User: The target is an ADP-ribosyl-(dinitrogen reductase) hydrolase from an unclassified Psychrobacter, possibly just one domain: MCDKEEKTSGSKYYFSDDVLEKLKDKHDVTEQEVKQCFNNLSTRTLVETREKHKTSPDTRWFIAETRTGRQLKVCFMLISRKIHIKTAYEPNAKERAVYNKFTNNS

The starting design is a 78-residue minibinder: VSSREARRELLQRMANESFFYYIRNARRQIRRQGLSAEDEERQFERALDEFFDLFAAAERSPEAFRRLRRLFARLRQQ

This is the structural model for those sequences.
């Protein structure tokens, strides 16, 4: 059906080959799971401070659930009118605590 | 507004600072419509397309750039 081509979310997302390999091989995370997390983004994103020397513009991150309830930390940049995915993986307890601390002040 | 290059750099910063506020507003507006889950997803994907289209227009037009700045100022206040 032509409607599915108009609806593809991939047109705004960019996953480099290196990122695709890392998501699959290291983290067992699919492109669809990442996109689902953006659909569930309900609180603010945070700037990744550990990457101060890595990117311009800043890398931002958030924690959200996939449709199956899997919790992922997603790191991205907005570049050239696309969402460049840097990485995504299941957050550890420290990362969850940081995210909750800085987003519960809303 | 300064030169085209200055506008482009400012737009990049605006996009990075405003993405969450735009997404939050879009989700709020979509939820108010009482749509099916499939229709909400379709509307959200259109909102993402619109976000980037706004920046493309603002890059080409100082008038569109001023409108975009006013829009994002309003969204940040919500």
């Amino acid at each position: 059906m032509c409607d599915k081509e108009e609806k593809t979310s991939g047109s705004k997302y960019y996953f480099s080959d290196d990122v695709l390999e890392k998501l699959k091989d290291k983290h067992d995370v699919t492109e669809q799971e990442v996109k689902q997390c953006f659909n569930n983004l309900s609180t603010r994103t945070l700037v990744e401070t550990r990457e101060k020397h890595k990117t311009s513009p800043d890398t931002r991150w958030f924690i959200a659930e996939t449709r199956t309830g899997r919790q992922l930390k997603v790191c991205f940049m907005l570049i050239s009118r696309k969402i460049h995915i840097k990485t995504a993986y299941e957050p550890n307890a420290k990362e969850r605590a940081v995210y909750n601390k800085f987003t519960n002040n809303s | 507004v300064s030169s085209r290059e200055a506008r482009r750099e400012l737009l990049q910063r605006m996009a990075n600072e405003s993405f969450f506020y735009y997404i939050r507003n879009a989700r709020r507006q979509i939820r108010r419509q009482g749509l099916s889950a499939e229709d909400e997803e379709r509307q959200f994907e259109r909102a993402l397309d619109e976000f980037f289209d706004l920046f493309a227009a603002a890059e080409r037009s100082p008038e569109a750039f001023r409108r975009l700045r006013r829009l994002f100022a309003r969204l940040r206040q919500q």

Where do they meet?

Expert: Binder helices 1 and 2 cover a hydrophobic patch formed by the target's F38, F76, L78 and I83. Around it lie the target's G10–Y13 and L41–T45 loops and basic residues including K35, R60, R67 and R81. Every structure and effect here comes from computational prediction, with no binding measured. Each variant is compared with its parent, the best design so far.

User: In binder helix 1, E17 grazes target R60 and F19 rests on the hydrophobic patch. In helix 2, F44 meets target F38 and N39. What do E17L, F19Q and F44K do?

Expert: They are predicted to impair binding, and the model cannot place the binder reliably. Trading aromatic rings for polar groups probably leaves the patch poorly covered, though the substitutions cannot be separated.

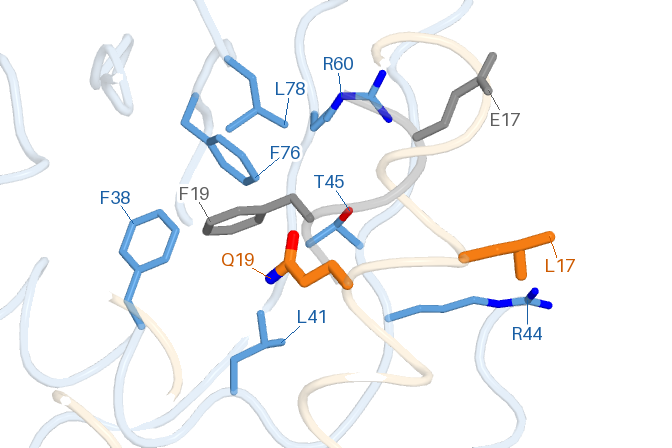
F19Q and E17L near target F38, R60, F76 and L78, with old side chains gray, new ones orange and target residues blue. Throughout, dashed lines are the polar contacts of just the one model drawn; a bond that most other predictions lack is treated as absent in the text.

User: What about N16D, F20G and E41D? N16 touches target P57 and hydrogen-bonds with R60 and L78, F20 lies on L41, T43 and R44, and E41 pairs with R67.

Expert: This scores level with the parent. D16 leans on target R60, D41 keeps the salt bridge, and G20 only skims the loop. The ring at 20 appears dispensable.

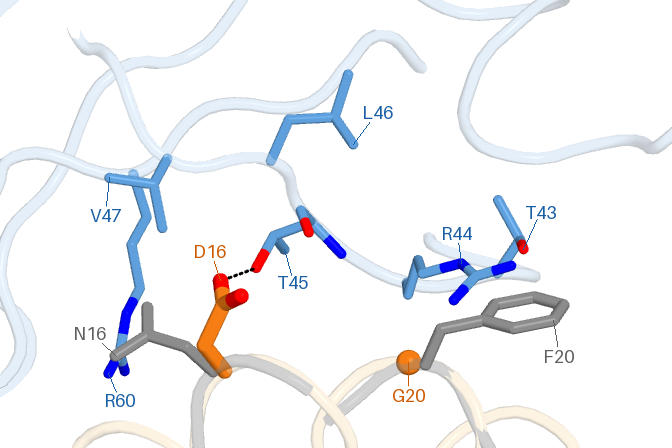
N16D and F20G near target T43, R44 and R60, with the old binder overlaid on the new pose.

User: Binder R27 touches target N40 and hydrogen-bonds to the N39 and L41 backbone, while D49 rests on K12. How do R27K and D49P fare?

Expert: Predicted binding is about unchanged. K27 makes similar backbone bonds, also reaching target F38, and P49 still touches K12. Preserved contacts may explain the tie.

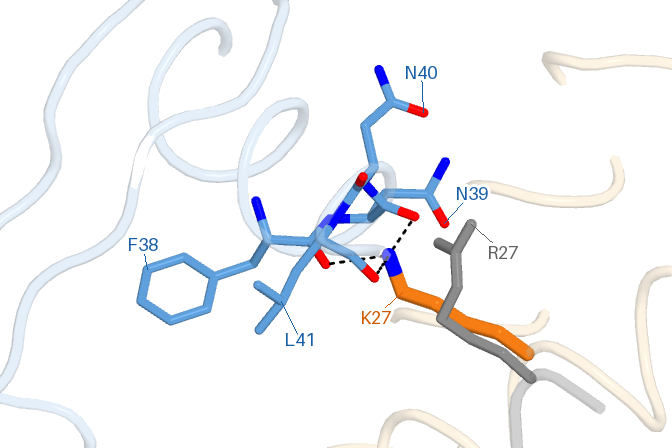
R27K beside target F38, N39, N40 and L41.

User: And S2M, N16E and R27Y? S2 is a loop residue without lasting target contact, N16 bonds with target R60 and L78, and R27 with N39 and L41.

Expert: The variant is predicted to bind better and becomes the parent. Y27 lies against target N39, binder Q12 gains contact with P57, and M2 stays free. E16 sits near the like-charged target D58, so the contacts do not readily explain the gain.

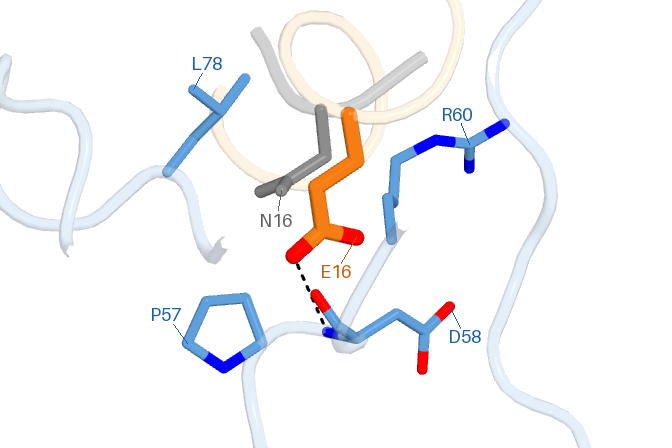
N16E among target P57, D58, R60 and L78.

User: What happens with F19M, F20E and E59D? F19 covers the patch, F20 lines the target's L41–R44 stretch, and E59 pairs with R81.

Expert: This scores far below the parent, with no trustworthy binding geometry. Since position 20 has tolerated glycine, losing the ring at 19 is a likelier cause than losing it at 20, though the added charge or shorter D59 could contribute.

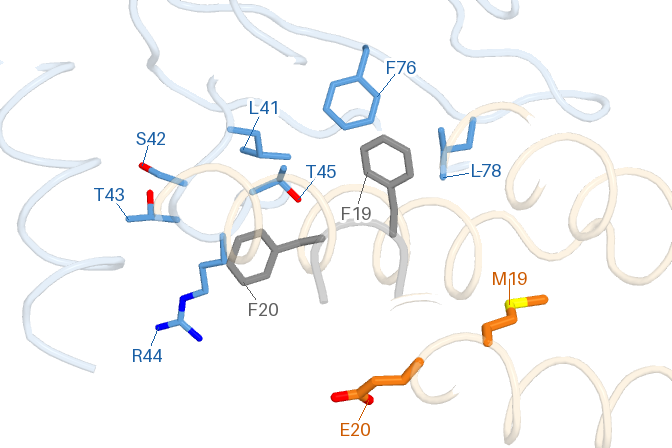
F20E and F19M on the earlier pose, near target L41, R44, F76 and L78.

User: How about F20G, I23V and D49E? F20 lines that same loop, I23 has no regular target partner, and D49 forms a salt bridge with target K12.

Expert: Together they are predicted to improve binding, and all are carried forward. G20 brushes the loop, V23 meets target L41, and E49 pairs with both K12 and R81. Binder Y21 and E45 gain contacts with R44 and S11. Smaller side chains may let helix 1 settle while the longer acid reaches further.

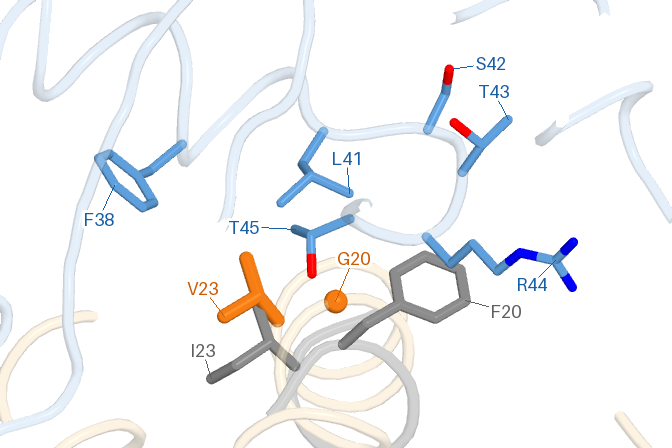
F20G and I23V beside target F38 and L41–T45.

User: Binder Y27 rests on target N39, and E63, in helix 3, has no stable target contact. What do Y27R and E63R do?

Expert: The variant is predicted to bind worse. R27 bonds to the N39 backbone and R63 stays free, while binder E45 and L48 lose contact with S11 and K12, respectively. Extra positive charge may suit this basic site poorly.

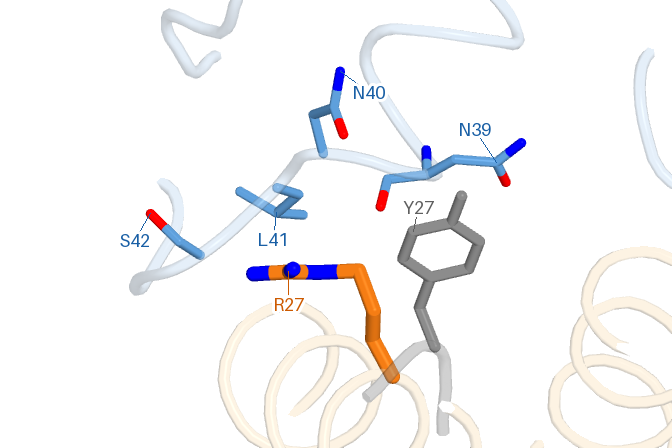
Y27R beside target N39, N40, L41 and S42.

User: What of E45V, E49A and F52Y in helix 2? E45 touches target S11 and Y13 and bonds to the K12 backbone, E49 pairs with K12 and R81, and F52 lies on R81 and K82.

Expert: Predicted binding is much worse, and the pose becomes uncertain. Removing the acids plausibly releases the target's K12 loop, though tyrosine's added hydroxyl might also fit badly.

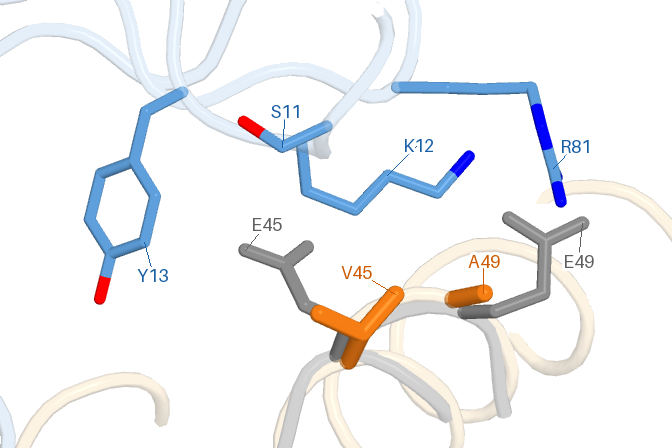
E45V and E49A on the earlier pose, near target S11, K12, Y13 and R81.

User: And E16N, Y27R and E41D? E16 contacts target R60 near D58, Y27 rests on N39, and E41 now pairs with K35.

Expert: They score far below the parent. N16 keeps a backbone bond with target R60 and R27 bonds to N39, but D41 touches N39 instead of pairing with K35. Aspartate was tolerated at 41 earlier, so its cost may depend on context, or the two reversions may be responsible.

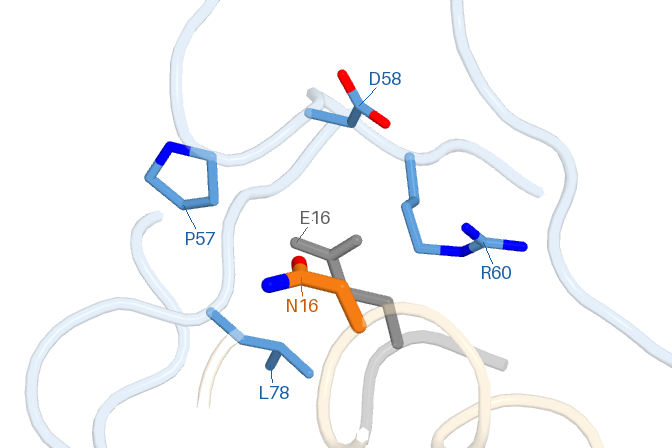
E16N among target P57, D58, R60 and L78.

User: Binder E16 leans on target R60, G20 skims the T43 loop, and L48 touches K12, Y13 and I83. How do E16Q, G20N and L48F fare?

Expert: They are predicted to impair binding. Q16 bonds to the target's L78 backbone, N20 bonds to T45, and F48 reaches F38. However, binder Q12 loses P57 and L78, and F19 loses F38. The added bulk may displace existing contacts.

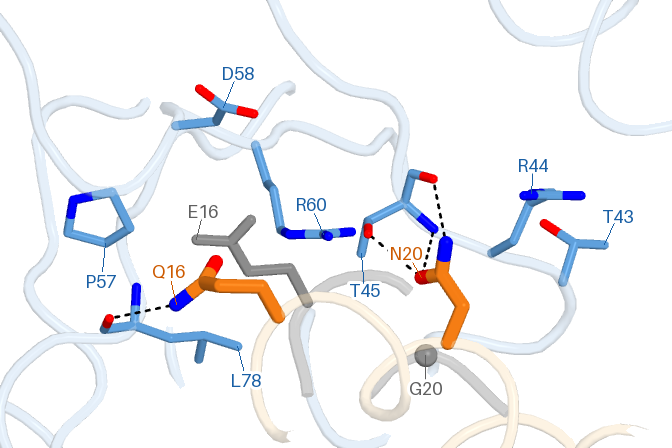
E16Q and G20N near target R44, T45, R60 and L78.

User: What about Y27R and E45M, where Y27 meets target N39 and E45 holds the S11–Y13 stretch?

Expert: This scores below the parent. R27 still touches N39 and M45 lies on K12 and Y13, but the K12 backbone bond disappears, and binder L48 leaves I83. Methionine may fill the space without replacing glutamate's polar grip.

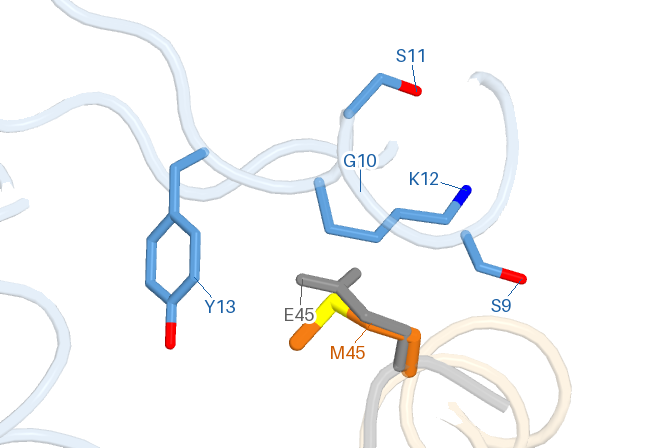
E45M beside target S11, K12 and Y13.

User: Binder A6, in helix 1, makes no lasting target contact, and F44 now only grazes target Y13 and N39. What do A6E and F44M do?

Expert: The pair is predicted to bind better and gives a new parent. E6 stays free and M44 just brushes N39. Elsewhere, binder E40 pairs with target R67, E45 bonds to S11 and F52 regains I83, although V23 leaves L41. The benefit looks indirect, perhaps from helix 2 seating better or from added negative charge.

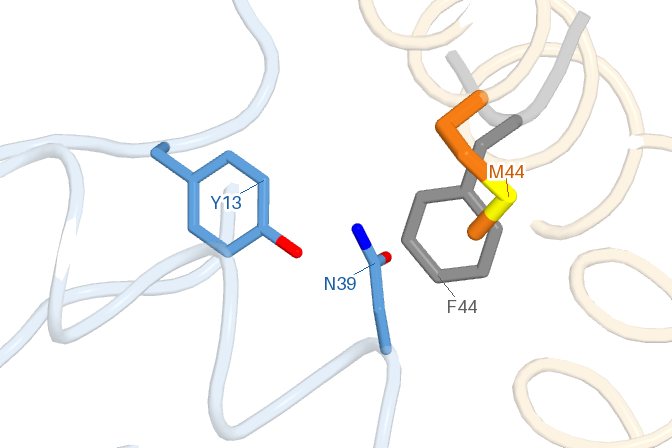
F44M near target Y13 and N39.

User: How do Y27R and E45M behave on this parent? Y27 touches target N39, and E45 bonds to both S11 and the K12 backbone.

Expert: They score far below it. R27 bonds to N39 and M45 lies along S11–Y13 without glutamate's hydrogen bonds. The binder also loses the E40 and E41 salt bridges and R24's bond to target S42. This parent may have more polar contacts to lose.

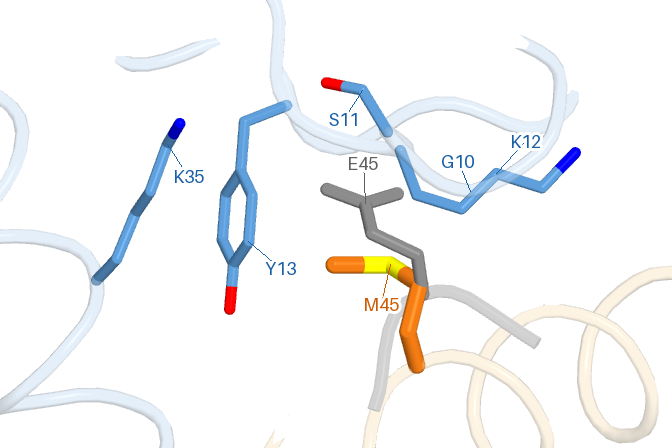
E45M near target S11, K12, Y13 and K35.

User: And F19Y, E41Y and F52A? F19 covers the patch, E41 pairs with target K35, and F52 touches K12 and R81–I83.

Expert: Predicted binding is far worse, with no reliable placement. A hydroxyl in the hydrophobic patch, a missing acid and a cavity at 52 could each be costly.

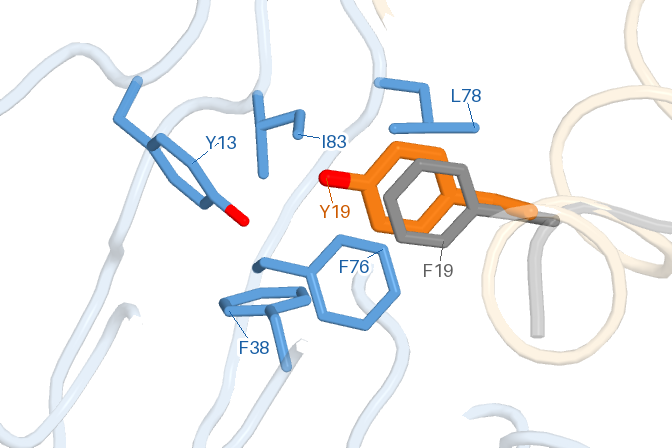
F19Y on the earlier pose, among target F38, F76, L78 and I83.

User: What if L10Y accompanies Y27R and E45M? L10 has no regular target partner, Y27 meets target N39, and E45 bonds to S11 and K12.

Expert: The variant scores far below the parent. Y10 stays free, R27 touches target N40, and M45 touches S11 and Y13. Binder E40 loses its salt bridge, and E41 switches from K35 to R67. L10Y apparently does little to offset the other substitutions.

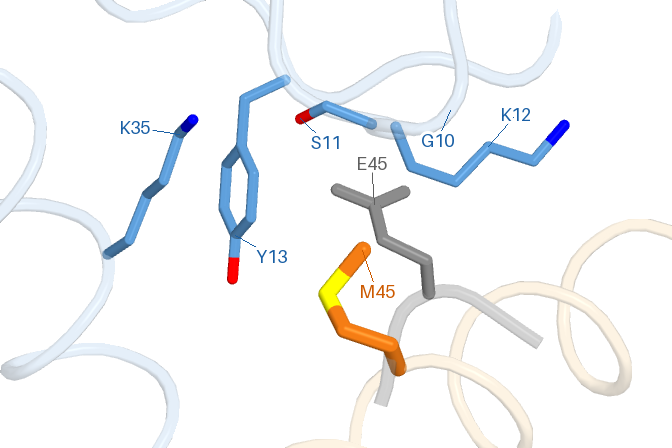
E45M near target G10–Y13 and K35.

User: And Y27R with E63R on this parent, where Y27 rests on target N39 and E63 remains free?

Expert: This is predicted to bind worse. R27 bonds to the target's N40 and L41 backbone and R63 finds no partner, while binder R24, E40 and E41 lose their polar links. With E45 retained, this points toward arginine at 27, though the charge reversal at 63 may matter too.

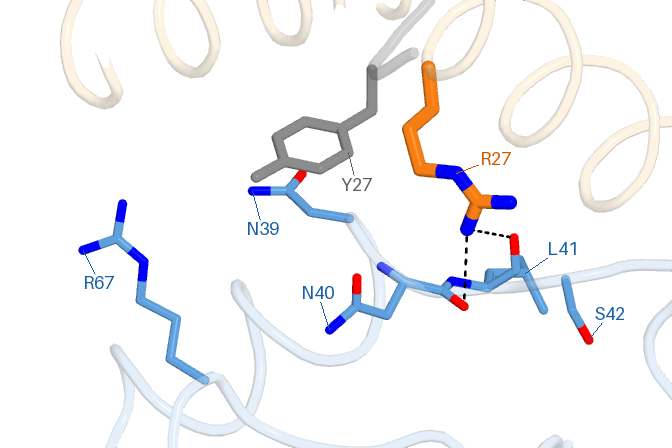
Y27R near target N39–S42 and R67.

User: Binder E41 pairs with target K35, E45 bonds to S11 and K12, and L68, in helix 3, has no stable target contact. What do E41D, E45M and L68A do?

Expert: They are predicted to impair binding severely, leaving the pose unresolved. Altering both glutamates may unseat helix 2, and L68A might weaken the binder's own fold.

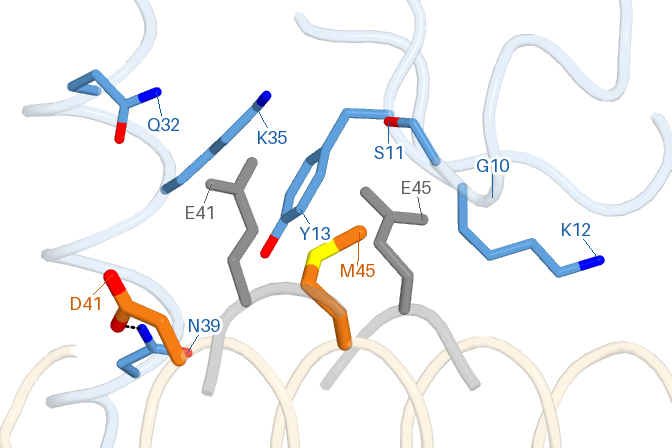
E45M and E41D near target S11, K12, K35 and N39.

User: How about E45L, L48S and F51L? E45 bonds to the target's K12 loop, L48 touches K12, Y13 and I83, and F51 grazes L78.

Expert: The variant scores far below the parent and has no dependable pose. Leucine cannot make glutamate's hydrogen bonds, and serine offers little hydrophobic surface, so both kinds of contact probably suffer.

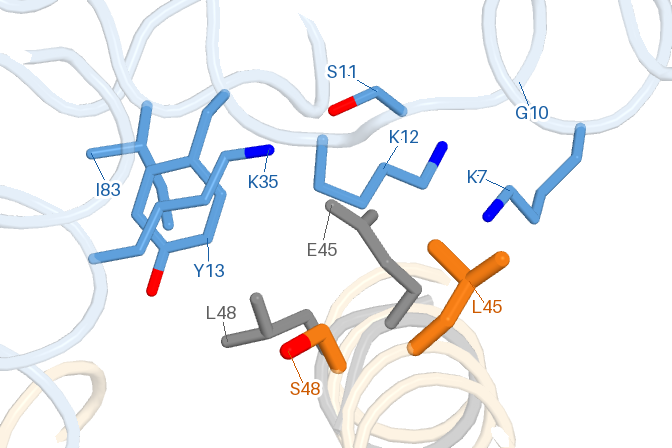
E45L and L48S on the earlier pose, near target S11, K12, Y13 and I83.

User: What of Q12E, E16R and E41F? Q12 touches target P57 and bonds to the L78 backbone, E16 now pairs with R60, and E41 with K35.

Expert: Predicted binding is much worse, and the model settles on no clear arrangement. Glutamate at 12 cannot donate to a backbone carbonyl, arginine at 16 would face target R60, and phenylalanine cannot pair with K35. Any of these might contribute.

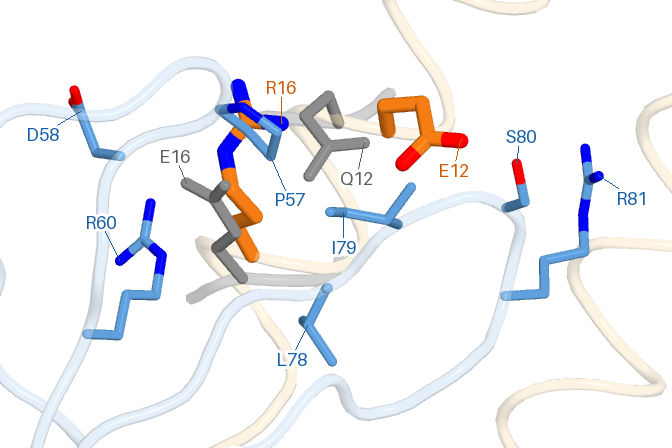
E16R and Q12E near target P57, D58, R60 and L78.

User: Which design is best overall?

Expert: It is the parent formed by adding A6E and F44M: VMSREERRELLQRMAEESFGYYVRNAYRQIRRQGLSAEDEERQMERALEEFFDLFAAAERSPEAFRRLRRLFARLRQQ

It also carries S2M, N16E, F20G, I23V, R27Y and D49E. It scores far above the starting design, and its predicted interface is confident.

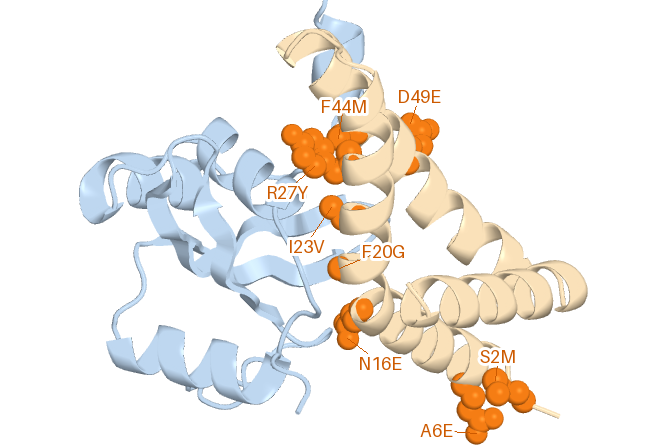
The final complex, with the target pale blue, the binder pale orange and side chains that differ from the start as orange spheres.

User: What does this target want from a binder?

Expert: The predictions favor a hydrophobic center: F19 on target F38, F76, L78 and I83, L48 on K12, Y13 and I83, and F52 on K12 and R81–I83. Around it they favor binder acids facing target bases, with E16 at R60, E40 at R67, E41 at K35, E49 beside K12 and D53 at R81. Hydrogen bonds come from binder Q12 to L78, R24 to S42, and E45 to S11 and K12. Tyrosine suits position 27, while glycine at 20 and methionine at 44 suffice.

They disfavor replacing F19 or F52, nonpolar residues at 45, a return to arginine at 27, and added positive charge facing the basic rim. Because the substitutions always come in groups, each single-position preference remains an inference.